# Tuning a nanobody against a DUF4219 domain-containing protein

The target, from Ophiocordyceps polyrhachis-furcata BCC 54312: MGRDFEVSREKYSFAKLSGSGNYTHWALRMDSLLIREKLQGALGSIAHNKSEDALALIRLQLEDGPLTQIMHLRSAKEAWDKLKDLYNPGYAL

The starting nanobody: QVQLQESGGGLVQAGGSLRLSCAASGNISKNNVMGWYRQAPGKEREFVASIRTDGRAFYADSVKGRFTISRDNAKNTVYLQMNSLKPEDTAVYYCAVEDPDDDDPSRTLQYWGQGTQVTVSS

Predicted starting complex, target first:
Amino acid sequence: MGRDFEVSREKYSFAKLSGSGNYTHWALRMDSLLIREKLQGALGSIAHNKSEDALALIRLQLEDGPLTQIMHLRSAKEAWDKLKDLYNPGYAL
Amino acid sequence: QVQLQESGGGLVQAGGSLRLSCAASGNISKNNVMGWYRQAPGKEREFVASIRTDGRAFYADSVKGRFTISRDNAKNTVYLQMNSLKPEDTAVYYCAVEDPDDDDPSRTLQYWGQGTQVTVSS
């Protein structure tokens, strides 16, 4: 059970966003997951037809702190942009 | 207040090309998104492509490789180059701008153009 669970987790998961310390690597992996699921286009518009699916995947990859910061946003684009604004130390302006 | 004016639509044979333009006037932020949506009769409006002020572009899967979005930030104008057009691309194409709300930057204001018809004949 635990060994199978750990293998499954490694195959389909990566460390959840916990803060600025892991944002850069988290964002690269999250972007890659969205590409693999054909959802990356949802980051381009609040009105994208697959925004809800992309938002659901983003939420699943957040620790409770980052999740709390975006839990009221209704689009993947808004959530993605807010997470970048909050946690990307190189993002200023 | 943001106003949008699309141009460049028309009738074209399958396999042909069209270039759409949309100029935005009024006050928009430096961190906006310009893009294109389309709506065929009896269907939902669907995302086609968008481009951020830094040049990062996004596409619907159905248009990747055939359509190219670009923008001129000095003119607040977005372009859509549509190549290898198919009858399925027939729709009214709408320009849109997504601009952060000055009072709450987590929220997005969205402005729409009047639309331009693109018709692709067999």
């Amino acid at each position: 059970m635990g060994r199978d669970f750990e293998v499954s987790r490694e195959k389909y998961s990566f460390a959840k966003l916990s803060g600025s310390g892991n944002y850069t690597h988290w964002a690269l992996r999250m972007d890659s997951l969205l590409i693999r699921e054909k959802l990356q286009g949802a980051l381009g518009s609040i009105a994208h037809n697959k925004s809800e699916d992309a938002l659901a995947l983003i939420r699943l990859q957040l620790e409770d702190g980052p999740l709390t910061q975006i839990m009221h946003l209704r689009s993947a684009k808004e959530a993605w942009d807010k997470l970048k604004d909050l946690y990307n130390p190189g993002y200023a302006l | 207040q943001v106003q949008l004016q699309e141009s460049g639509g028309g009738l074209v044979q399958a396999g042909g090309s069209l270039r759409l333009s949309c100029a935005a006037s009024g006050n928009i932020s430096k961190n906006n998104v310009m893009g294109w949506y389309r709506q065929a009769p009896g269907k939902e409006r669907e995302f086609v492509a968008s481009i951020r002020t830094d040049g990062r572009a996004f596409y619907a899967d159905s248009v990747k490789g055939r359509f190219t979005i670009s923008r001129d930030n000095a003119k607040n104008t977005v372009y859509l180059q549509m190549n290898s057009l198919k009858p399925e691309d027939t729709a009214v194409y709408y320009c849109a701008v997504e601009d952060p709300d000055d009072d709450d930057p987590s929220r997005t204001l969205q402005y729409w153009g009047q639309g331009t018809q693109v018709t692709v004949s067999s």

The site centred on the target's stretch from G41 to N49, flanked by the charged helix residues D31, K77, D81 and K82. The binder met that stretch with framework residues Y37 and F47, with S50, R52 and F58 in CDR2, and with E98, T108 and Q110 in CDR3. Numbering is sequential along each chain and follows no antibody scheme.

Every structure and every change in binding came from a model's predictions, and nothing was measured. A script chose the substitutions, always in the binder, and each round was compared with the best design so far.

## Round 1: F58Y and E98D

With F58Y in CDR2 and E98D in CDR3, predicted affinity decreased. F58 had rested on the target's G41, L43 and G44, while E98 hydrogen-bonded to S45 and the I46 backbone and formed a salt bridge with K77. Aspartate may be too short for that job, but the variant could not be placed reliably, and neither substitution was isolated.

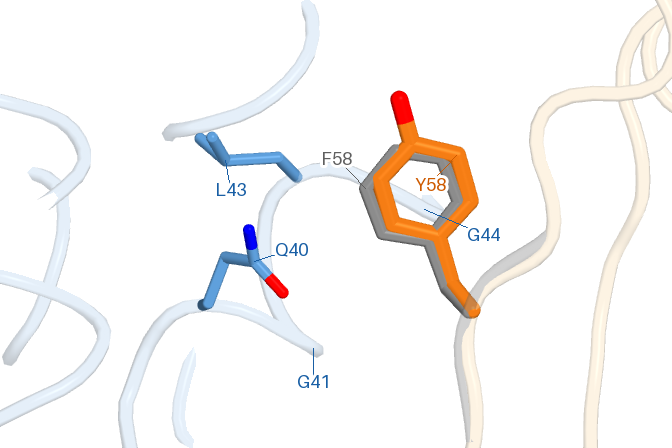
F58Y laid onto the earlier pose near target Q40, G41, L43 and G44, with the old side chain gray, the new one orange and the target blue. Only one of the repeated predictions is pictured each time, with dashes for its possible hydrogen bonds; the text counts only contacts that most of the models share.

## Round 2: N31R and V33S

Two CDR1 substitutions, N31R and V33S, increased predicted affinity greatly, and both were kept. Position 31 had no persistent contact before or after. V33 had leaned on the target's K77, whereas S33 only grazed G44 and K77. A small polar residue may fit better there, though the contacts did not explain so large a gain.

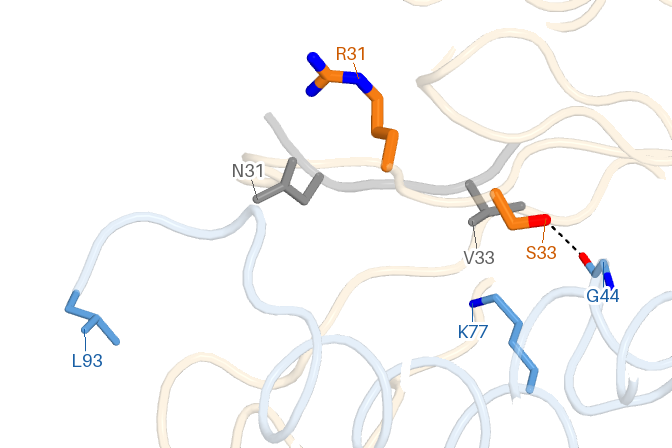
V33S and N31R with target G44, K77 and L93.

## Round 3: F58R

F58R decreased predicted affinity sharply. The ring had covered the target's Q40, G41, L43 and G44, and arginine left no dependable pose. Glycines expose flat backbone, which probably suits an aromatic face better than a flexible, charged chain.

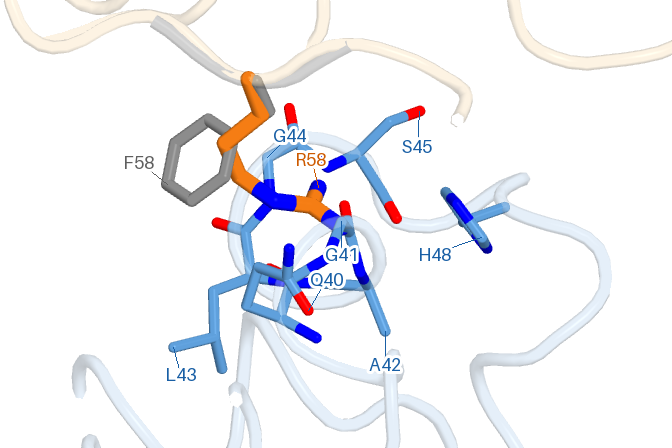
F58R laid onto the earlier pose beside target Q40 through S45 and H48.

## Round 4: S33Y and S50T

Combining S33Y with S50T in CDR2 brought a large decrease in predicted affinity. Both serines had sat by the target's G44, with S50 hydrogen-bonding to its backbone. Added bulk may have crowded this spot, but the model could not settle on a complex.

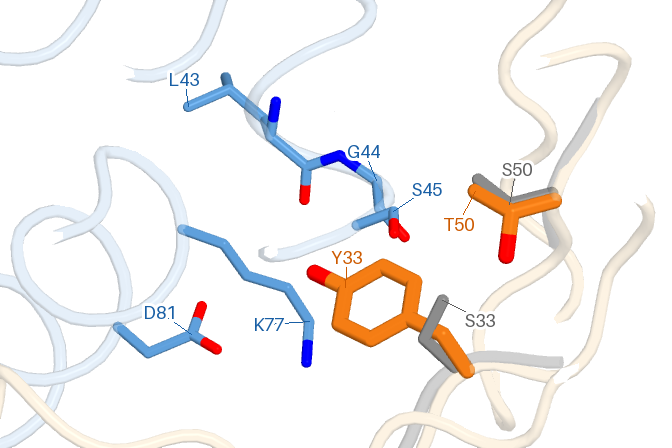
S33Y and S50T laid onto the earlier pose near target G44, S45 and K77.

## Round 5: R56I and S106Y

R56I in CDR2 and S106Y in CDR3 left predicted affinity about the same. Position 56 traded a salt bridge with the target's D31 for a glancing contact with K84. Position 106 traded a hydrogen bond to K82 for packing against H72 and L73. Gains and losses may have cancelled, and neither substitution was kept.

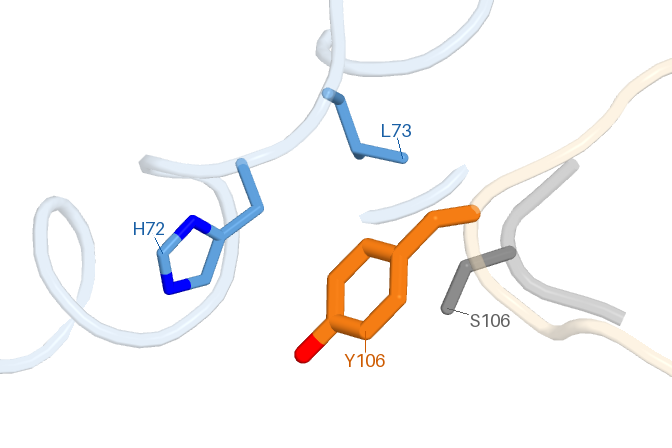
S106Y near target H72 and L73, with the old binder laid onto the new pose.

## Round 6: R56H

After R56H, predicted affinity was essentially unchanged, and arginine stayed. Histidine lost the bridge to the target's D31 and merely brushed Q40, while the binder's F47 gained contact with G41. That bridge therefore seemed dispensable.

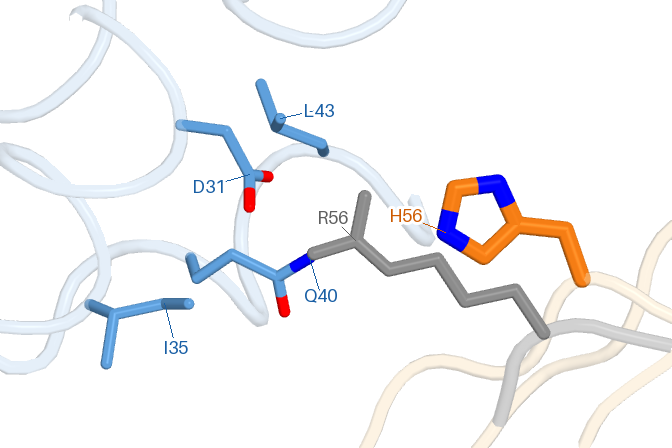
R56H with target D31, I35, Q40 and L43.

## Round 7: N32V and T108S

Pairing N32V in CDR1 with T108S in CDR3 decreased predicted affinity. Neither residue at 32 held a contact. S108 kept the packing on the target's I46 and the backbone hydrogen bond to E78, but no longer packed against E78. The missing methyl group might have mattered, as might the lost asparagine.

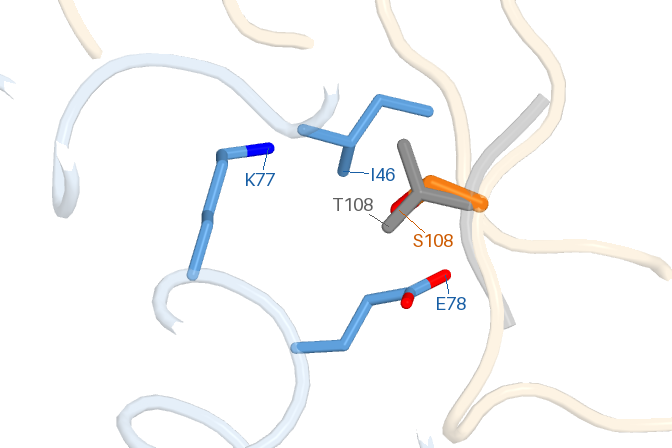
T108S with target I46, K77 and E78.

## Round 8: N32Y

N32Y alone produced a steep decrease in predicted affinity. Tyrosine, like asparagine, had no lasting contact with the target, yet the binder took a different pose. This suggested an indirect effect, perhaps on the shape of CDR1.

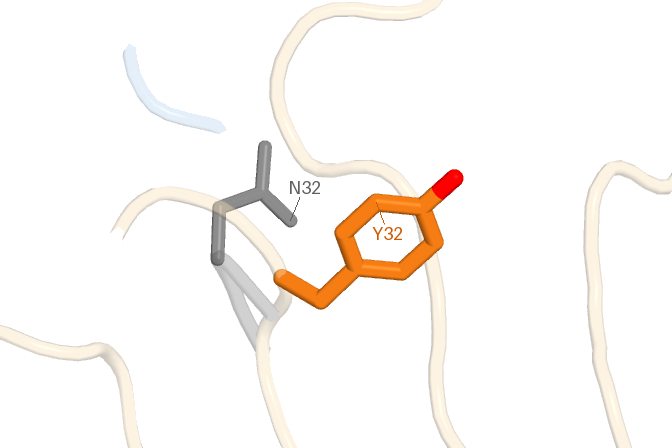
N32Y, with the old binder laid onto the new pose and no target residue near enough to draw.

## Round 9: E98W and Q110E

With E98W and Q110E, both in CDR3, predicted affinity decreased heavily. Tryptophan removed the carboxylate that had engaged the target's S45, I46 and K77, and glutamate put a charge where Q110 had lain against I46. Either could have hurt, and no trustworthy pose emerged.

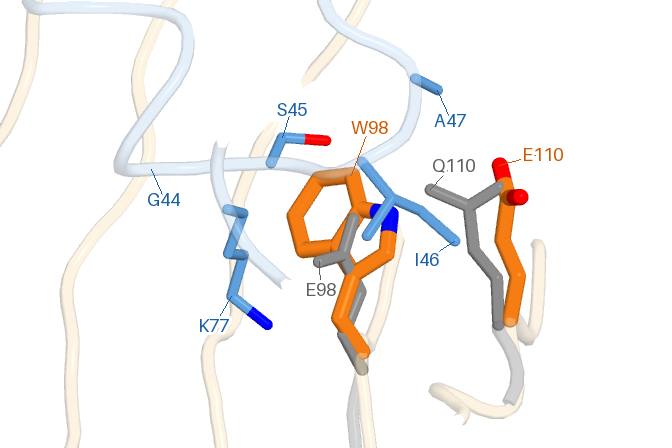
E98W and Q110E laid onto the earlier pose near target S45, I46 and K77.

## Round 10: S33N

S33N decreased predicted affinity by a wide margin. Serine had lightly touched the target's G44 and K77. Asparagine instead packed on A47 and hydrogen-bonded to its backbone, in a shifted pose. The larger side chain probably did not fit the original arrangement, and its new bond did not compensate.

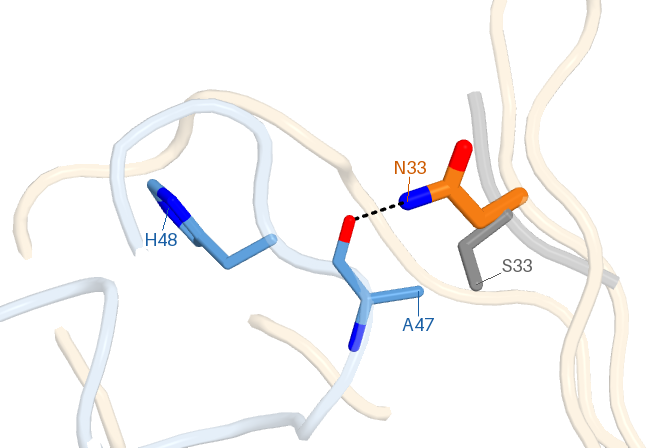
S33N near target A47 and H48, with the old binder laid onto the new pose.

## Round 11: N32L

Under N32L, predicted affinity decreased. Again position 32 had no stable contact before or after, so the interface offered no explanation. Valine, tyrosine and leucine were all more hydrophobic than asparagine, whose amide may have supported the loop.

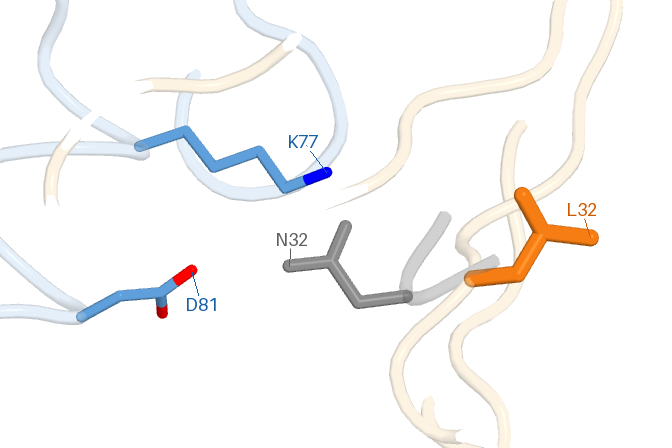
N32L with target K77 and D81.

## Round 12: S33V and R52S

Restoring valine with S33V, alongside R52S in CDR2, decreased predicted affinity severely. R52 had hydrogen-bonded to the target's L43 backbone and bridged to D81, despite lying near the positive K77. Serine is too short to do likewise, and valine added bulk at 33. The variant's placement was uncertain, and the two effects could not be separated.

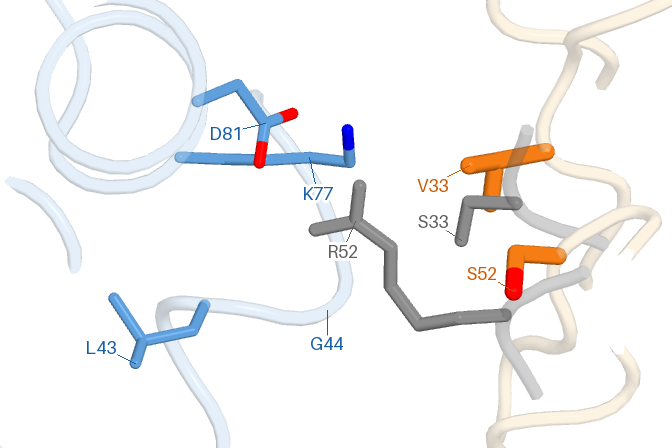
R52S and S33V with target L43, G44, K77 and D81.

## Round 13: I28L and Q110L

I28L in CDR1 and Q110L increased predicted affinity, and both joined R31 and S33 in the best design so far. Position 28 had no regular contact either way. L110, like Q110, packed on the target's I46. Leucine is a plausible partner for that hydrophobic side chain, but the credit belonged to the pair.

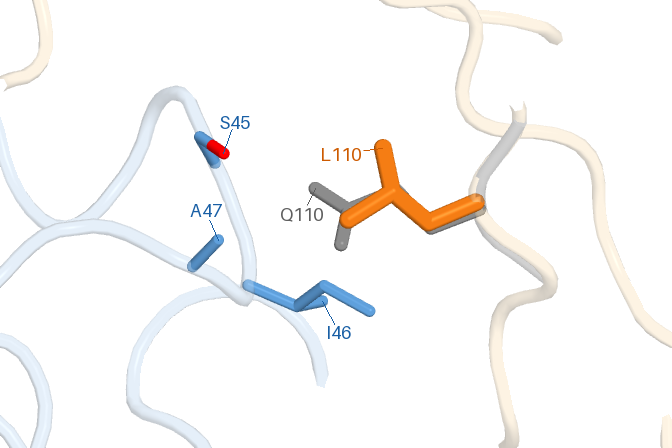
Q110L with target S45, I46 and A47.

## Round 14: F58Y and L110K

F58Y returned with L110K, and predicted affinity decreased greatly. Y58 still covered the target's L43 and G44 and also reached Q40. K110 exchanged packing on I46 for a hydrogen bond to S45. Elsewhere, the binder's Y37 and S106 lost hydrogen bonds to the target's H48 backbone and K82, respectively. Extra polarity at either substituted position may have been costly.

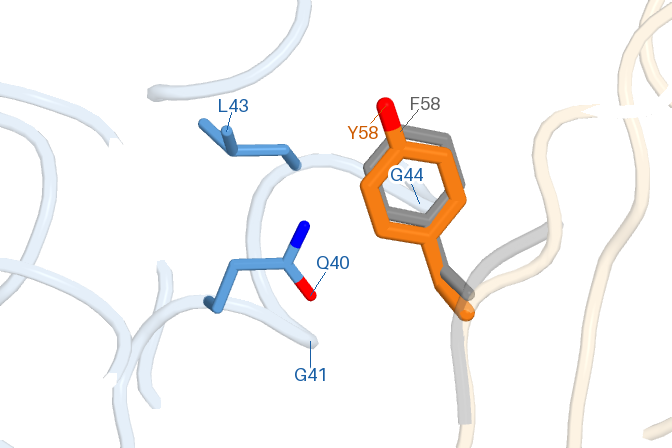
F58Y with target Q40, G41, L43 and G44.

## Round 15: R31H and E98Y

R31H with E98Y gave a large decrease in predicted affinity. In the best design so far, R31 now formed a salt bridge with the target's D85 and a hydrogen bond to Y91. The variant, which had no credible pose, gave up both that arginine and the glutamate facing the target's K77. Losing these complementary charges was a plausible cause.

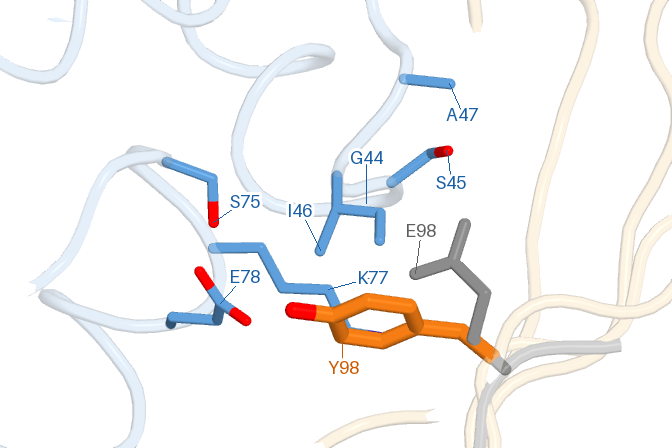
E98Y laid onto the earlier pose near target S45, I46 and K77.

## Round 16: R31N and R52S

Replacing two arginines through R31N and R52S decreased predicted affinity. N31 let go of the target's D85 and Y91, and S52 of L43 and D81. The decrease was milder than when R52S accompanied S33V, hinting that serine at 33 mattered, although the parent designs differed.

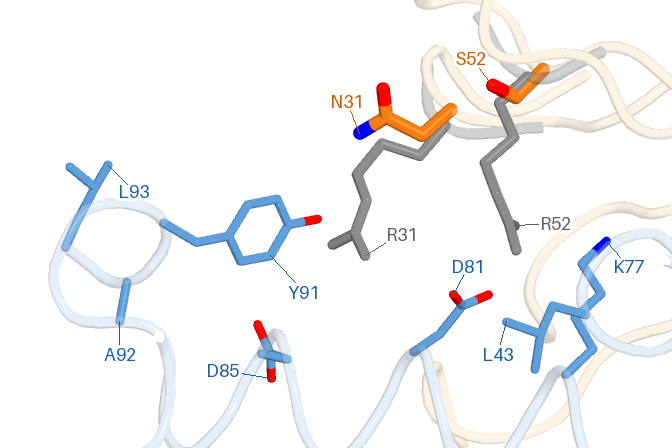
R52S and R31N with target L43, D81, D85 and Y91.

## Round 17: S33L and R107N

With S33L and the CDR3 substitution R107N, predicted affinity decreased steeply, and the pose was unresolved. R107 had only skimmed the target's H72, L73 and E78. Leucine beside the target's G44 and K77 fitted the pattern of crowding at 33, though R107N may have contributed.

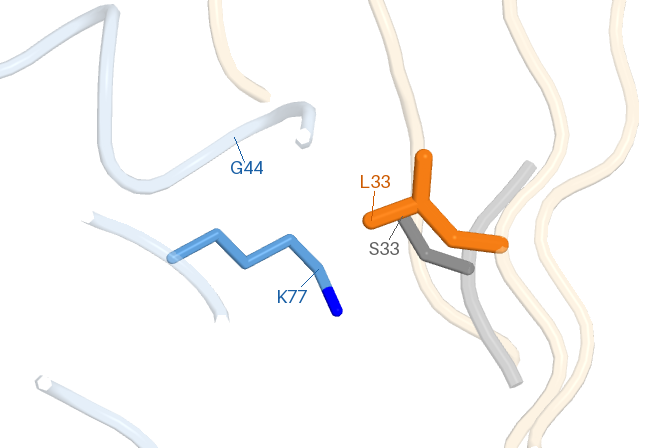
S33L with target G44 and K77.

## Round 18: R31Y and S50Q

R31Y and S50Q together caused a major decrease in predicted affinity. Y31 did not replace arginine's bonds to the target's D85 and Y91. Q50 lay against G44 without serine's hydrogen bond to its backbone, and the binder's F47 lost contact with that glycine. The longer glutamine may have disturbed a close fit.

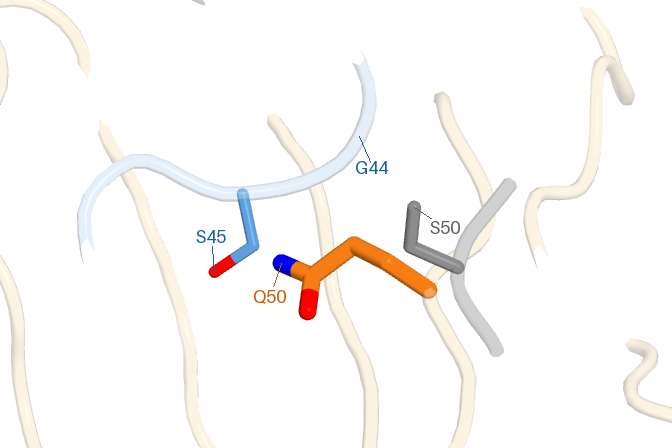
S50Q with target G44 and S45.

## Round 19: P105Y

P105Y in CDR3 increased predicted affinity and was kept. Proline had made no consistent contact, whereas tyrosine lay along the target's E78, D81, K82 and D85 and hydrogen-bonded to D85. The binder's D54 and D104 gained salt bridges with the target's K84 and K82, respectively, while S106 and T108 gave up contacts with K82 and E78. Tyrosine probably suited this charged helix because its ring could cover the side chains' carbon stems while its hydroxyl met a carboxylate.

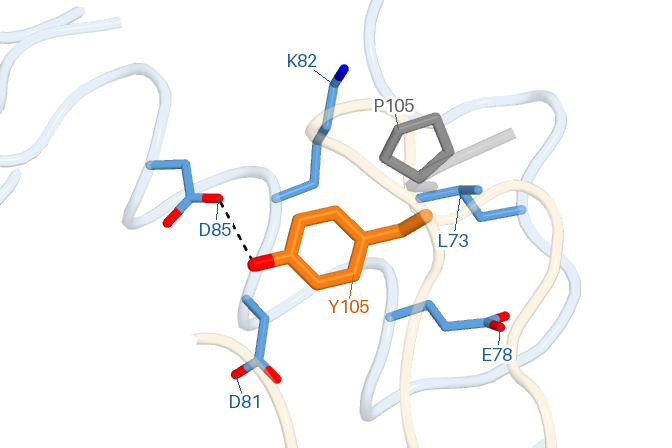
P105Y near target E78, D81, K82 and D85, with the old binder laid onto the new pose.

## The resulting design

The overall best carried I28L, N31R, V33S, P105Y and Q110L: QVQLQESGGGLVQAGGSLRLSCAASGNLSKRNSMGWYRQAPGKEREFVASIRTDGRAFYADSVKGRFTISRDNAKNTVYLQMNSLKPEDTAVYYCAVEDPDDDDYSRTLLYWGQGTQVTVSS

Its predicted affinity was far higher than the start's, and its interface was modelled with confidence. Here the binder's S33 hydrogen-bonded to the target's K77, while L110 no longer registered as a contact.

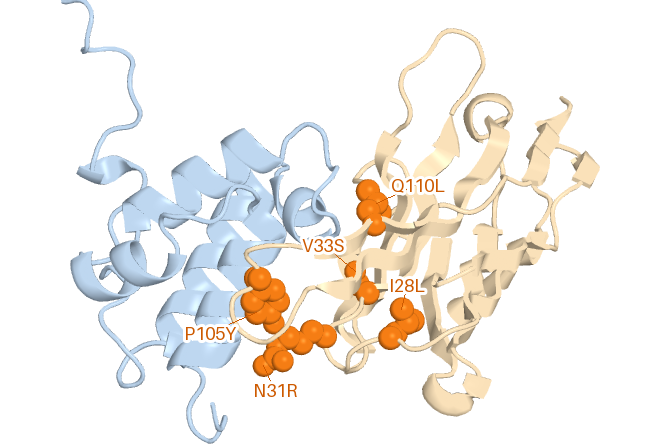
The final complex, with the target pale blue, the binder pale orange and the side chains that differ from the start as orange spheres.

## What this target wants

Along the target's G41 to H48 stretch, the predictions favored close packing and backbone hydrogen bonds. The binder's Y37, F47 and F58 supplied aromatic surfaces, and small serines at 33 and 50 fitted beside the target's G44. E98 tied the target's S45 and I46 to K77.

Along the target's K77 to D85 helix, they favored complementary charges and a tyrosine at binder position 105. The binder's R31 and R52 met D85 and D81, and its D54 and D104 met K84 and K82. Position 56 was tolerant.

The predictions argued against enlarging the binder's S33, putting hydrophobic residues at 32 and placing arginine at 58. They also disfavored replacing R31, S50, R52 or E98, or charging position 110, although those substitutions were only tested in pairs.